Researcher: The target is the 16S rRNA (guanine(966)-N(2))-methyltransferase RsmD from Actinomycetota.

Target sequence: MRIIAGLAKGRNINSPISQVRPTSDRAREAIFSTLESEFGSLSDANFLDLYAGSGAVSCEALSRGAGVVVAVDNEEKATTVTRSNFELLEKIPGIGSASVITMSAGKYLDKGADIAFDIVFIDPPYDLPNSDVEKILLSLASNGFLKSSSIVAVERDSKTKPFSWPQGLAELKVRKYGAASIYYGESRQ

Starting minibinder: MSPDELFDRLAARVFEEVASEEDPERALEGYPFESEEEREDISRTVRRALRRQRRMREERGER

A model of the two together, with the target as the first chain:
Amino acid sequence: MRIIAGLAKGRNINSPISQVRPTSDRAREAIFSTLESEFGSLSDANFLDLYAGSGAVSCEALSRGAGVVVAVDNEEKATTVTRSNFELLEKIPGIGSASVITMSAGKYLDKGADIAFDIVFIDPPYDLPNSDVEKILLSLASNGFLKSSSIVAVERDSKTKPFSWPQGLAELKVRKYGAASIYYGESRQ
Amino acid sequence: MSPDELFDRLAARVFEEVASEEDPERALEGYPFESEEEREDISRTVRRALRRQRRMREERGER
């Protein structure tokens, strides 16, 4: 996989061969285009990547100027790859801070926030039921993770019916990229 | 490229061009859109982005 834009444009990052559906370069470009249209500049933004996998989305956010990136994934094999990818980027002048946490998204969110985030990206397994996605979103909105300016992006299988945004979040738009659909929401605090 | 992708790319580009100006709202009003439909559609999104950026700066203690 390759970083598309920003300070690390064109750098290759590692991905696990067998476990996690990799977000394509085209899909990542489209996701960040939409984020930049709705949020504006990612410079100095706090970015949370739940279900981070190998950290491709986290690395793109860092490259585009995010000030703080936190990546969370329950699989230690995935977070080991994410950590090595962050180490590749940390040498680049101007790169923000990045950390990776091996923990389930639910447990991470239940602990409550150390910082609030400007952008949250959530790409759970496609077989995770909408009811569990809705619980994650409610915990996110209720436990101090969001600002009044925040945007949340959720990737789902296009075949799955839409989930419902909880209190504290409202739909902005939905974008379809083949088999995947990205649901963008905004903070309603 | 789909219409949605073209919209998002244009909105992001317009944001970048106006956000660096001393008065981004005035710069947006003067932006040379190709049509009034384009102006209306894009300006709404860009104003939201400008508002989010202002709020992000305020939340960090910036003005």

Modeller: All structures and shifts in binding here come from computation on predicted interfaces, not from measurement.

Researcher: Would E59I be a step backward for this binder?

Modeller: Yes, predicted binding worsens sharply. E59, on the binder's third helix, rests against target K147 and hydrogen-bonds to target S148, though it also lies near the like-charged D118. The variant has no reliable placement on the target. Isoleucine's side chain cannot hydrogen-bond, so I infer that the polar contacts matter more than relief from repulsion.

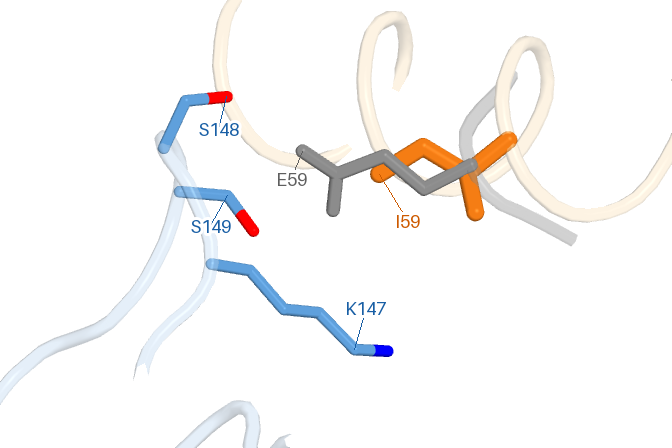
E59I laid onto the earlier pose near target K147, S148 and S149, with the old side chain gray, the new one orange and target residues blue. In every panel, a dashed line is a polar contact in that particular model; the text follows the consensus of the predictions, so the two can differ.

Researcher: What is your best estimate for R52K: does it strengthen, weaken or preserve binding?

Modeller: It weakens it greatly, by this estimate. R52, also on helix 3, forms salt bridges with target E38 and E186, hydrogen-bonds to the E38 backbone and lies against F39, S149 and I151. With lysine, the docking becomes uncertain. The charge is unchanged, so the site probably needs arginine's reach and broad guanidinium group, which can serve several partners at once.

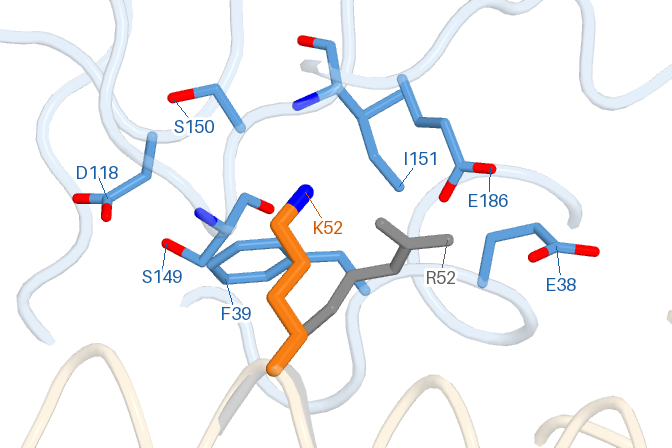
R52K laid onto the earlier pose, with target residues including E38, F39, I151 and E186.

Researcher: Is binding lost with A12I+E59A?

Modeller: Yes, predicted binding declines steeply, and no dependable complex emerges. A12, on helix 1, touches target E36 and S37, where isoleucine adds bulk. Alanine at 59 removes the carboxylate beside target K147 and S148. That loss could be enough, judging by E59I, so this says little about I12.

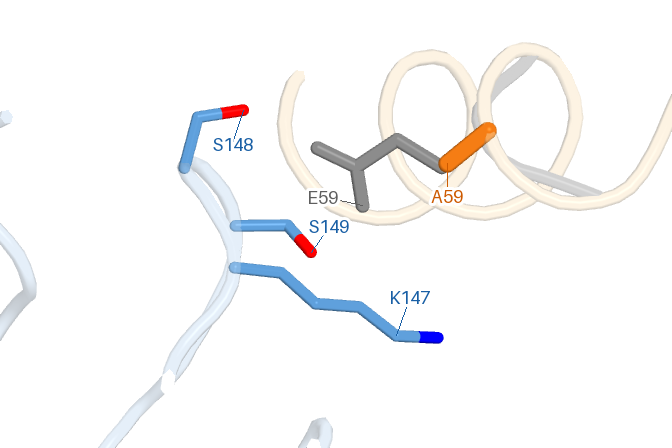
E59A laid onto the earlier pose beside target K147, S148 and S149.

Researcher: For deciding what to keep, should E40R bind worse than the baseline, still our starting design?

Modeller: No, it should bind better, by prediction. Binder position 40 is on helix 3, and neither glutamate nor arginine there makes a lasting contact with the target, so the contacts don't explain the gain. The charge reversal might suit the acidic target surface or steady the binder itself, but that is conjecture. E40R joins the baseline.

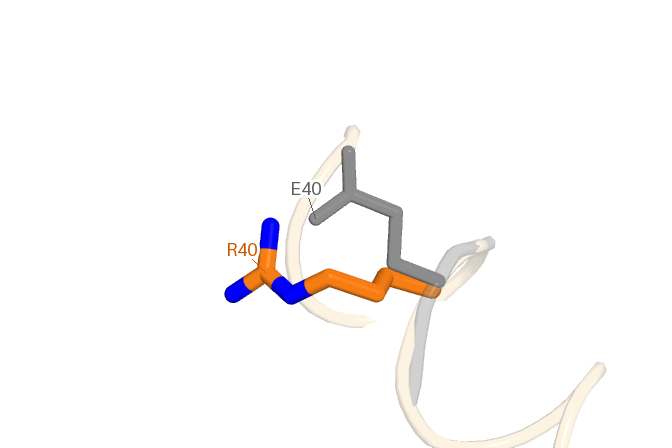
E40R on the binder, with no target residue close enough to draw.

Researcher: Would R9N+R60D set the binder back?

Modeller: Yes, modelled binding falls a long way, leaving no trustworthy pose. In this baseline, R9 on helix 1 forms a salt bridge with target E29. R60 on helix 3 forms one with target D118 and hydrogen-bonds to N46 and the D44 backbone, though it sits near the positive K147. Asparagine removes one charge, and aspartate puts a negative one among acids. Either could be responsible.

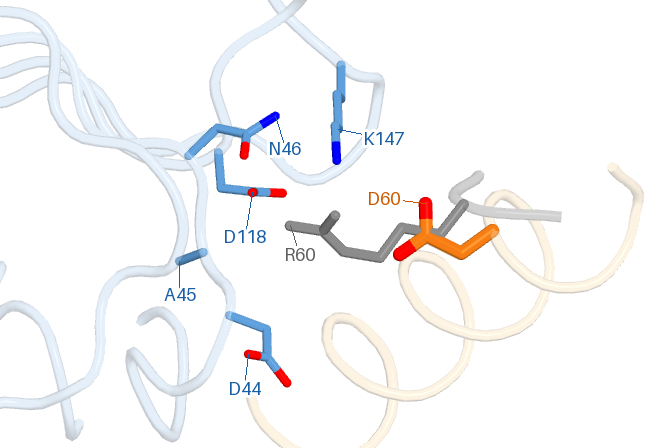
R60D beside target D44, A45, N46, D118 and K147.

Researcher: Do you estimate that E5A strengthens, weakens or preserves binding?

Modeller: It weakens it, by this estimate. E5, on helix 1, pairs with the charge of target R26 and leans on Y177, whereas alanine keeps no consistent contact. Binder Q53 picks up packing against target S41, but that apparently cannot make up for the missing salt bridge.

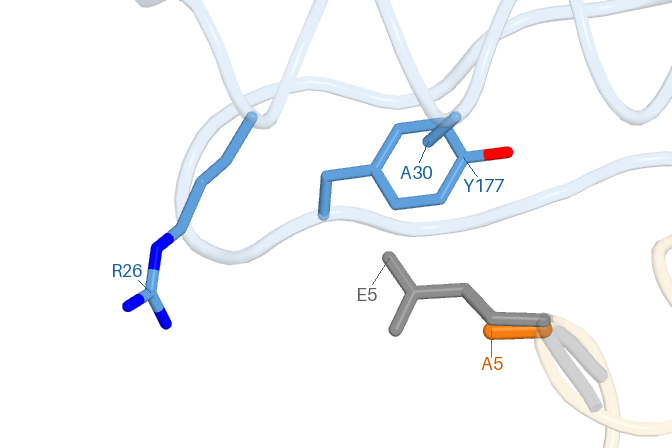
E5A near target R26, A30 and Y177.

Researcher: Does R52Q+Q53S cost us binding?

Modeller: Yes, a great deal in the prediction, with no clear docking. Glutamine at 52 cannot form the salt bridges to target E38 and E186. The binder's original Q53 hydrogen-bonds to the backbone of target F39 and S41 and lies against G40, and serine may be too short for that. Losing arginine was already costly in R52K, so serine's share is unknown.

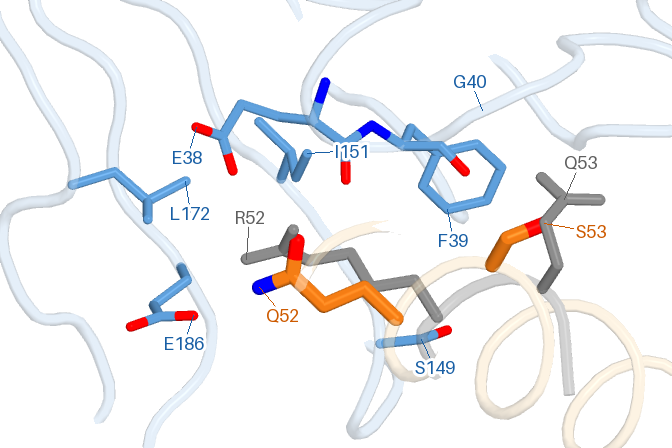
R52Q+Q53S laid onto the earlier pose, with target residues including E38, F39, G40 and E186.

Researcher: Should R55I bind worse than the baseline?

Modeller: Yes, it is expected to bind far worse, and its placement is unresolved. R55, on helix 3, only packs against target S149, which hardly explains so large an effect. Isoleucine is uncharged, branches near the backbone and favors helices less, so charge or helix stability may be involved.

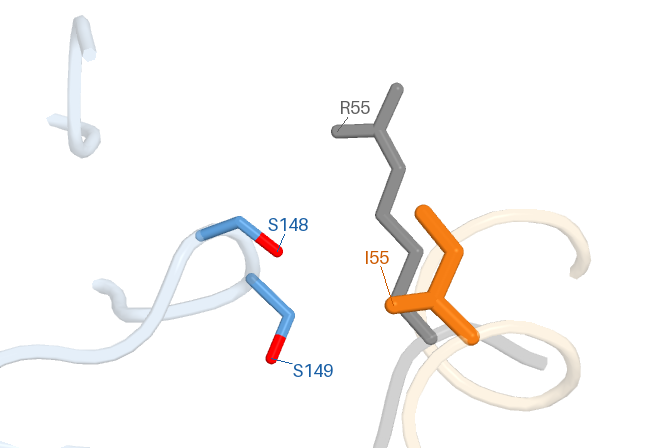
R55I laid onto the earlier pose beside target S148 and S149.

Researcher: Is T45F+Q53H a step backward?

Modeller: Yes, a large one in the model, which settles on no firm pose. T45, on helix 3, sits against target S37, where a phenyl ring may not fit. Histidine at 53 can hydrogen-bond, but its rigid ring may miss the backbone of target F39 and S41 that glutamine reaches. The two effects can't be separated.

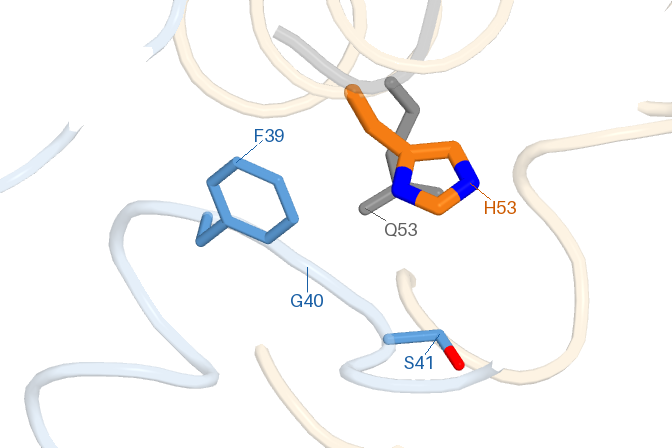
Q53H laid onto the earlier pose near target F39, G40 and S41.

Researcher: What is your estimate for F15M+Q53E: stronger, weaker or unchanged?

Modeller: Much weaker, by this estimate, and the complex is poorly defined. F15, on helix 1, covers target G40 and S41. A flat ring can lie close over a glycine, which flexible methionine may do less well. Glutamate at 53 keeps glutamine's shape but cannot donate hydrogen bonds to the target backbone. Both are plausible causes.

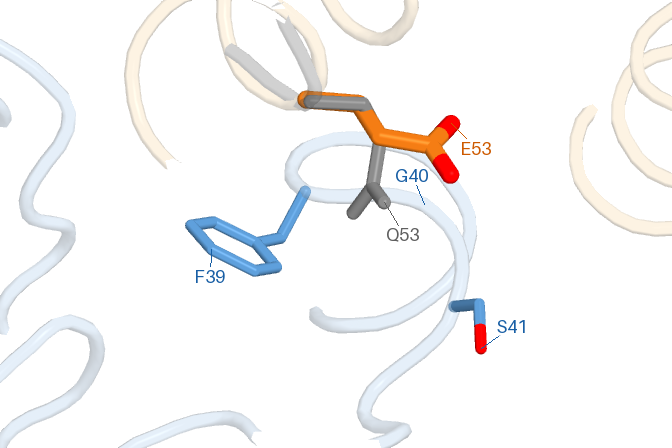
Q53E laid onto the earlier pose near target F39, G40 and S41.

Researcher: Is binding lost with D8E+Q53M?

Modeller: Yes, computed binding drops heavily, with no credible arrangement of the pair. D8, on helix 1, nestles against target S33 and T34, hydrogen-bonds to T34 and forms salt bridges with K173 and R175. Glutamate's extra carbon could push the charge out of position, while methionine at 53 gives up the amide that bonds to the target backbone. Neither is tested alone.

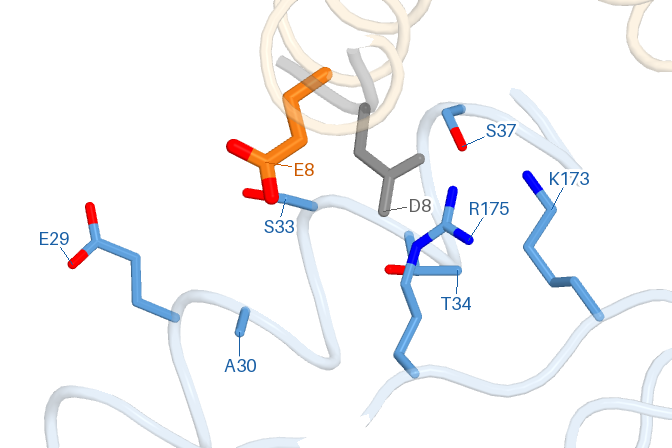
D8E laid onto the earlier pose, with target residues including S33, T34, K173 and R175.

Researcher: Would you expect E59H+R60H to bind worse than the baseline?

Modeller: Yes, far worse is the prediction, and the binder finds no convincing position. Histidine is mostly neutral and has less reach than arginine. It probably replaces neither E59's contacts with target K147 and S148 nor R60's with target D44, N46 and D118, though either loss might dominate.

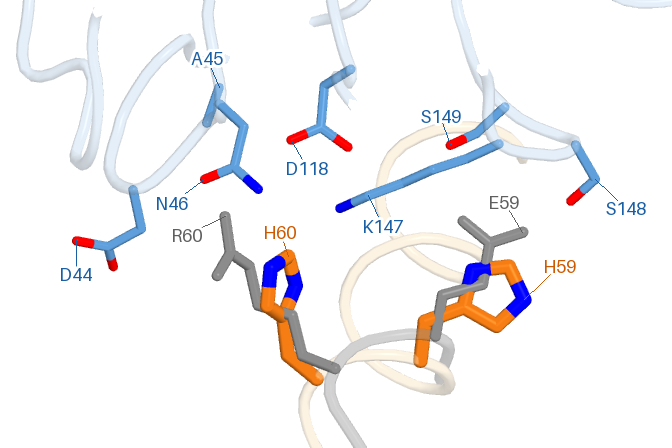
E59H+R60H laid onto the earlier pose, with target residues including D44, N46, D118, K147 and S148.

Researcher: Would A12R+E59H take the binder backward?

Modeller: Yes, predicted binding worsens severely, and the pose is unreliable. Arginine at 12 could in principle pair with target E36, but it needs much more room than alanine beside S37. The variant also gives up E59, as several poor performers do, so R12 itself remains unjudged.

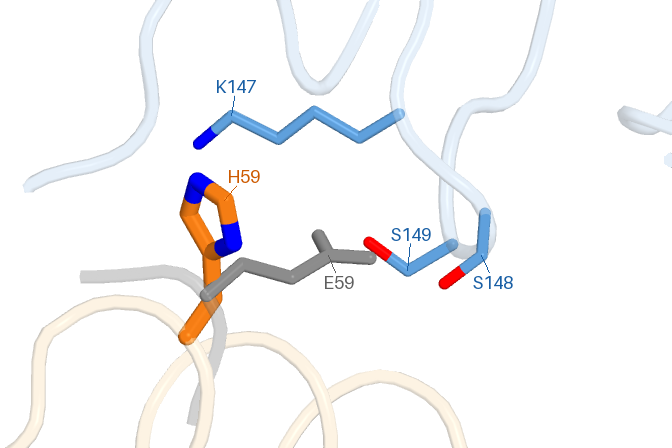
E59H laid onto the earlier pose beside target K147, S148 and S149.

Researcher: By your best estimate, does D4A strengthen, weaken or preserve binding?

Modeller: It weakens it greatly, by this estimate. D4, near the start of helix 1, lies against target R175 and forms a salt bridge with it. With alanine there, the model cannot place the binder with any assurance. As this is a single change, it suggests that the charge pair is an important anchor.

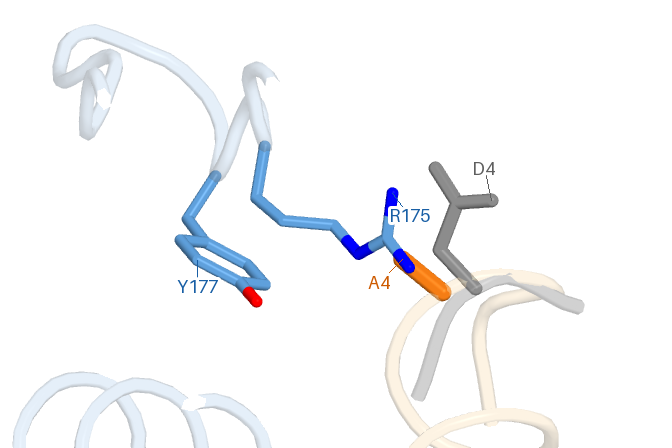
D4A laid onto the earlier pose near target R175 and Y177.

Researcher: Do we lose binding with A12I+E16R?

Modeller: No, predicted binding is gained. On helix 1, I12 meets target E36 and S37 as alanine does, but with a larger side chain. E16 has no regular partner, whereas R16 forms a salt bridge with target E36. Binder D8 adds hydrogen bonds to target S33, S37 and the T34 backbone. In exchange, D8 loses its bridge to target K173, binder R9 its bridge to E29, and binder E5 its packing on Y177.

Offering a positive charge to target E36 is an appealing explanation, but neither change is isolated. The result does show that I12 can be accommodated, which points toward E59A in the earlier pairing. Both changes join E40R in the baseline.

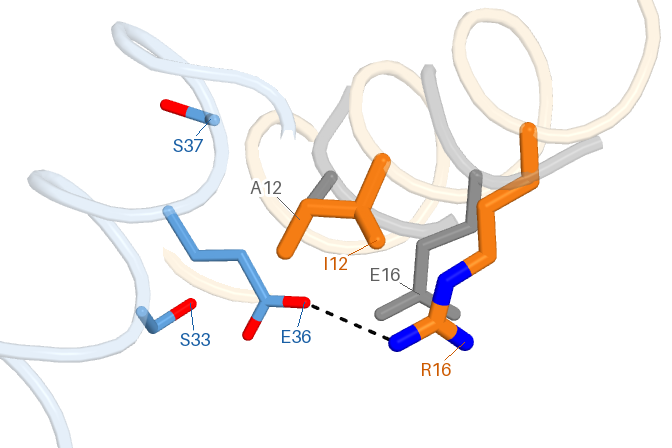
A12I+E16R beside target S33, E36 and S37.

Researcher: Should E5N bind worse than this new baseline?

Modeller: Yes, it is predicted to bind much worse. E5's salt bridge with target R26 disappears, and asparagine only grazes target A30. Binder D8 also loses its hydrogen bond to target S33, although binder I12 gains packing on S33, and Q53 on target G40 and S41. Together with E5A, this suggests that the position needs its negative charge, and that polarity alone won't do.

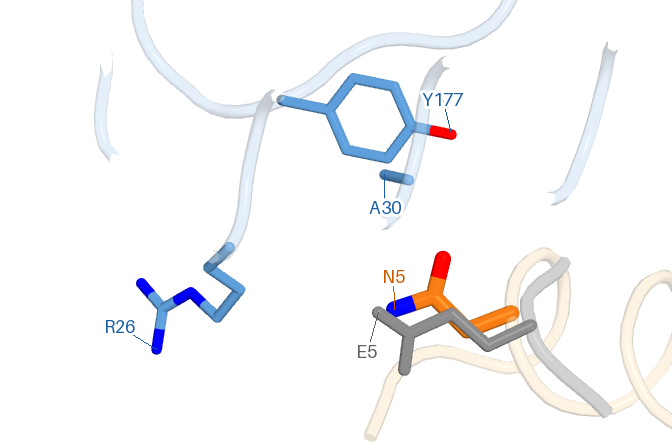
E5N near target R26, A30 and Y177.

Researcher: Would R16P+R48A be a step back?

Modeller: Yes, modelled binding worsens greatly, and the binder docks differently. Proline at 16 loses the salt bridge to target E36, has no stable contact and may distort helix 1. R48, on helix 3, bridges to target E38 and packs against L172, despite the nearby positive K173. In the new pose, A48 touches target S149 instead. Losing either arginine, or bending the helix, could drive the shift.

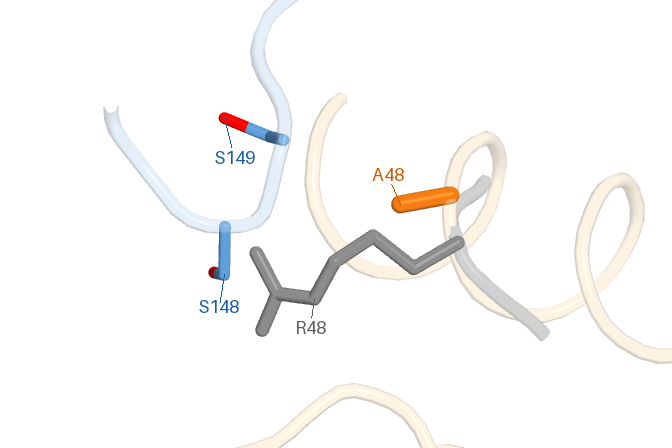
R48A near target S148 and S149, with the old binder laid onto the new pose.

Researcher: Which design comes out best overall?

Modeller: The one carrying A12I+E16R+E40R. It is predicted to bind far better than the starting design, and its interface is modelled with confidence.

Final sequence: MSPDELFDRLAIRVFREVASEEDPERALEGYPFESEEERRDISRTVRRALRRQRRMREERGER

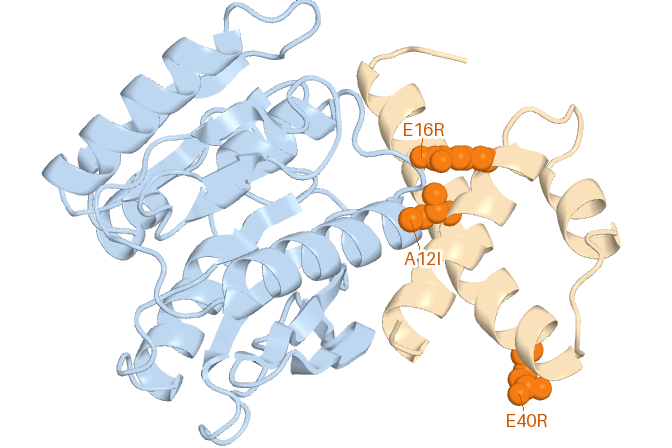
The whole final complex, with the target pale blue, the binder pale orange and side chains that differ from the start as orange spheres.

Researcher: What does this target want from a binder?

Modeller: The predictions favor two helices with well-placed charges. On binder helix 1, they favor acids at 4 and 5, facing target R175 and R26. The best design also has D8 hydrogen-bonding to target S33, T34 and S37, I12 and R16 meeting target E36, and F15 over target G40, though these are only changed in pairs.

On binder helix 3, they favor arginine at 52, between target E38 and E186, and glutamate at 59, which forms a salt bridge with target K147 in the final design. R40 and R55 are favored too, for reasons the contacts leave open. On evidence from paired changes alone, they support keeping R48 for target E38 and Q53 for the backbone of target F39 and S41.

They disfavor neutralizing the acids at 4, 5 or 59, putting isoleucine in place of polar residues at 55 or 59, and treating lysine as a substitute for arginine at 52.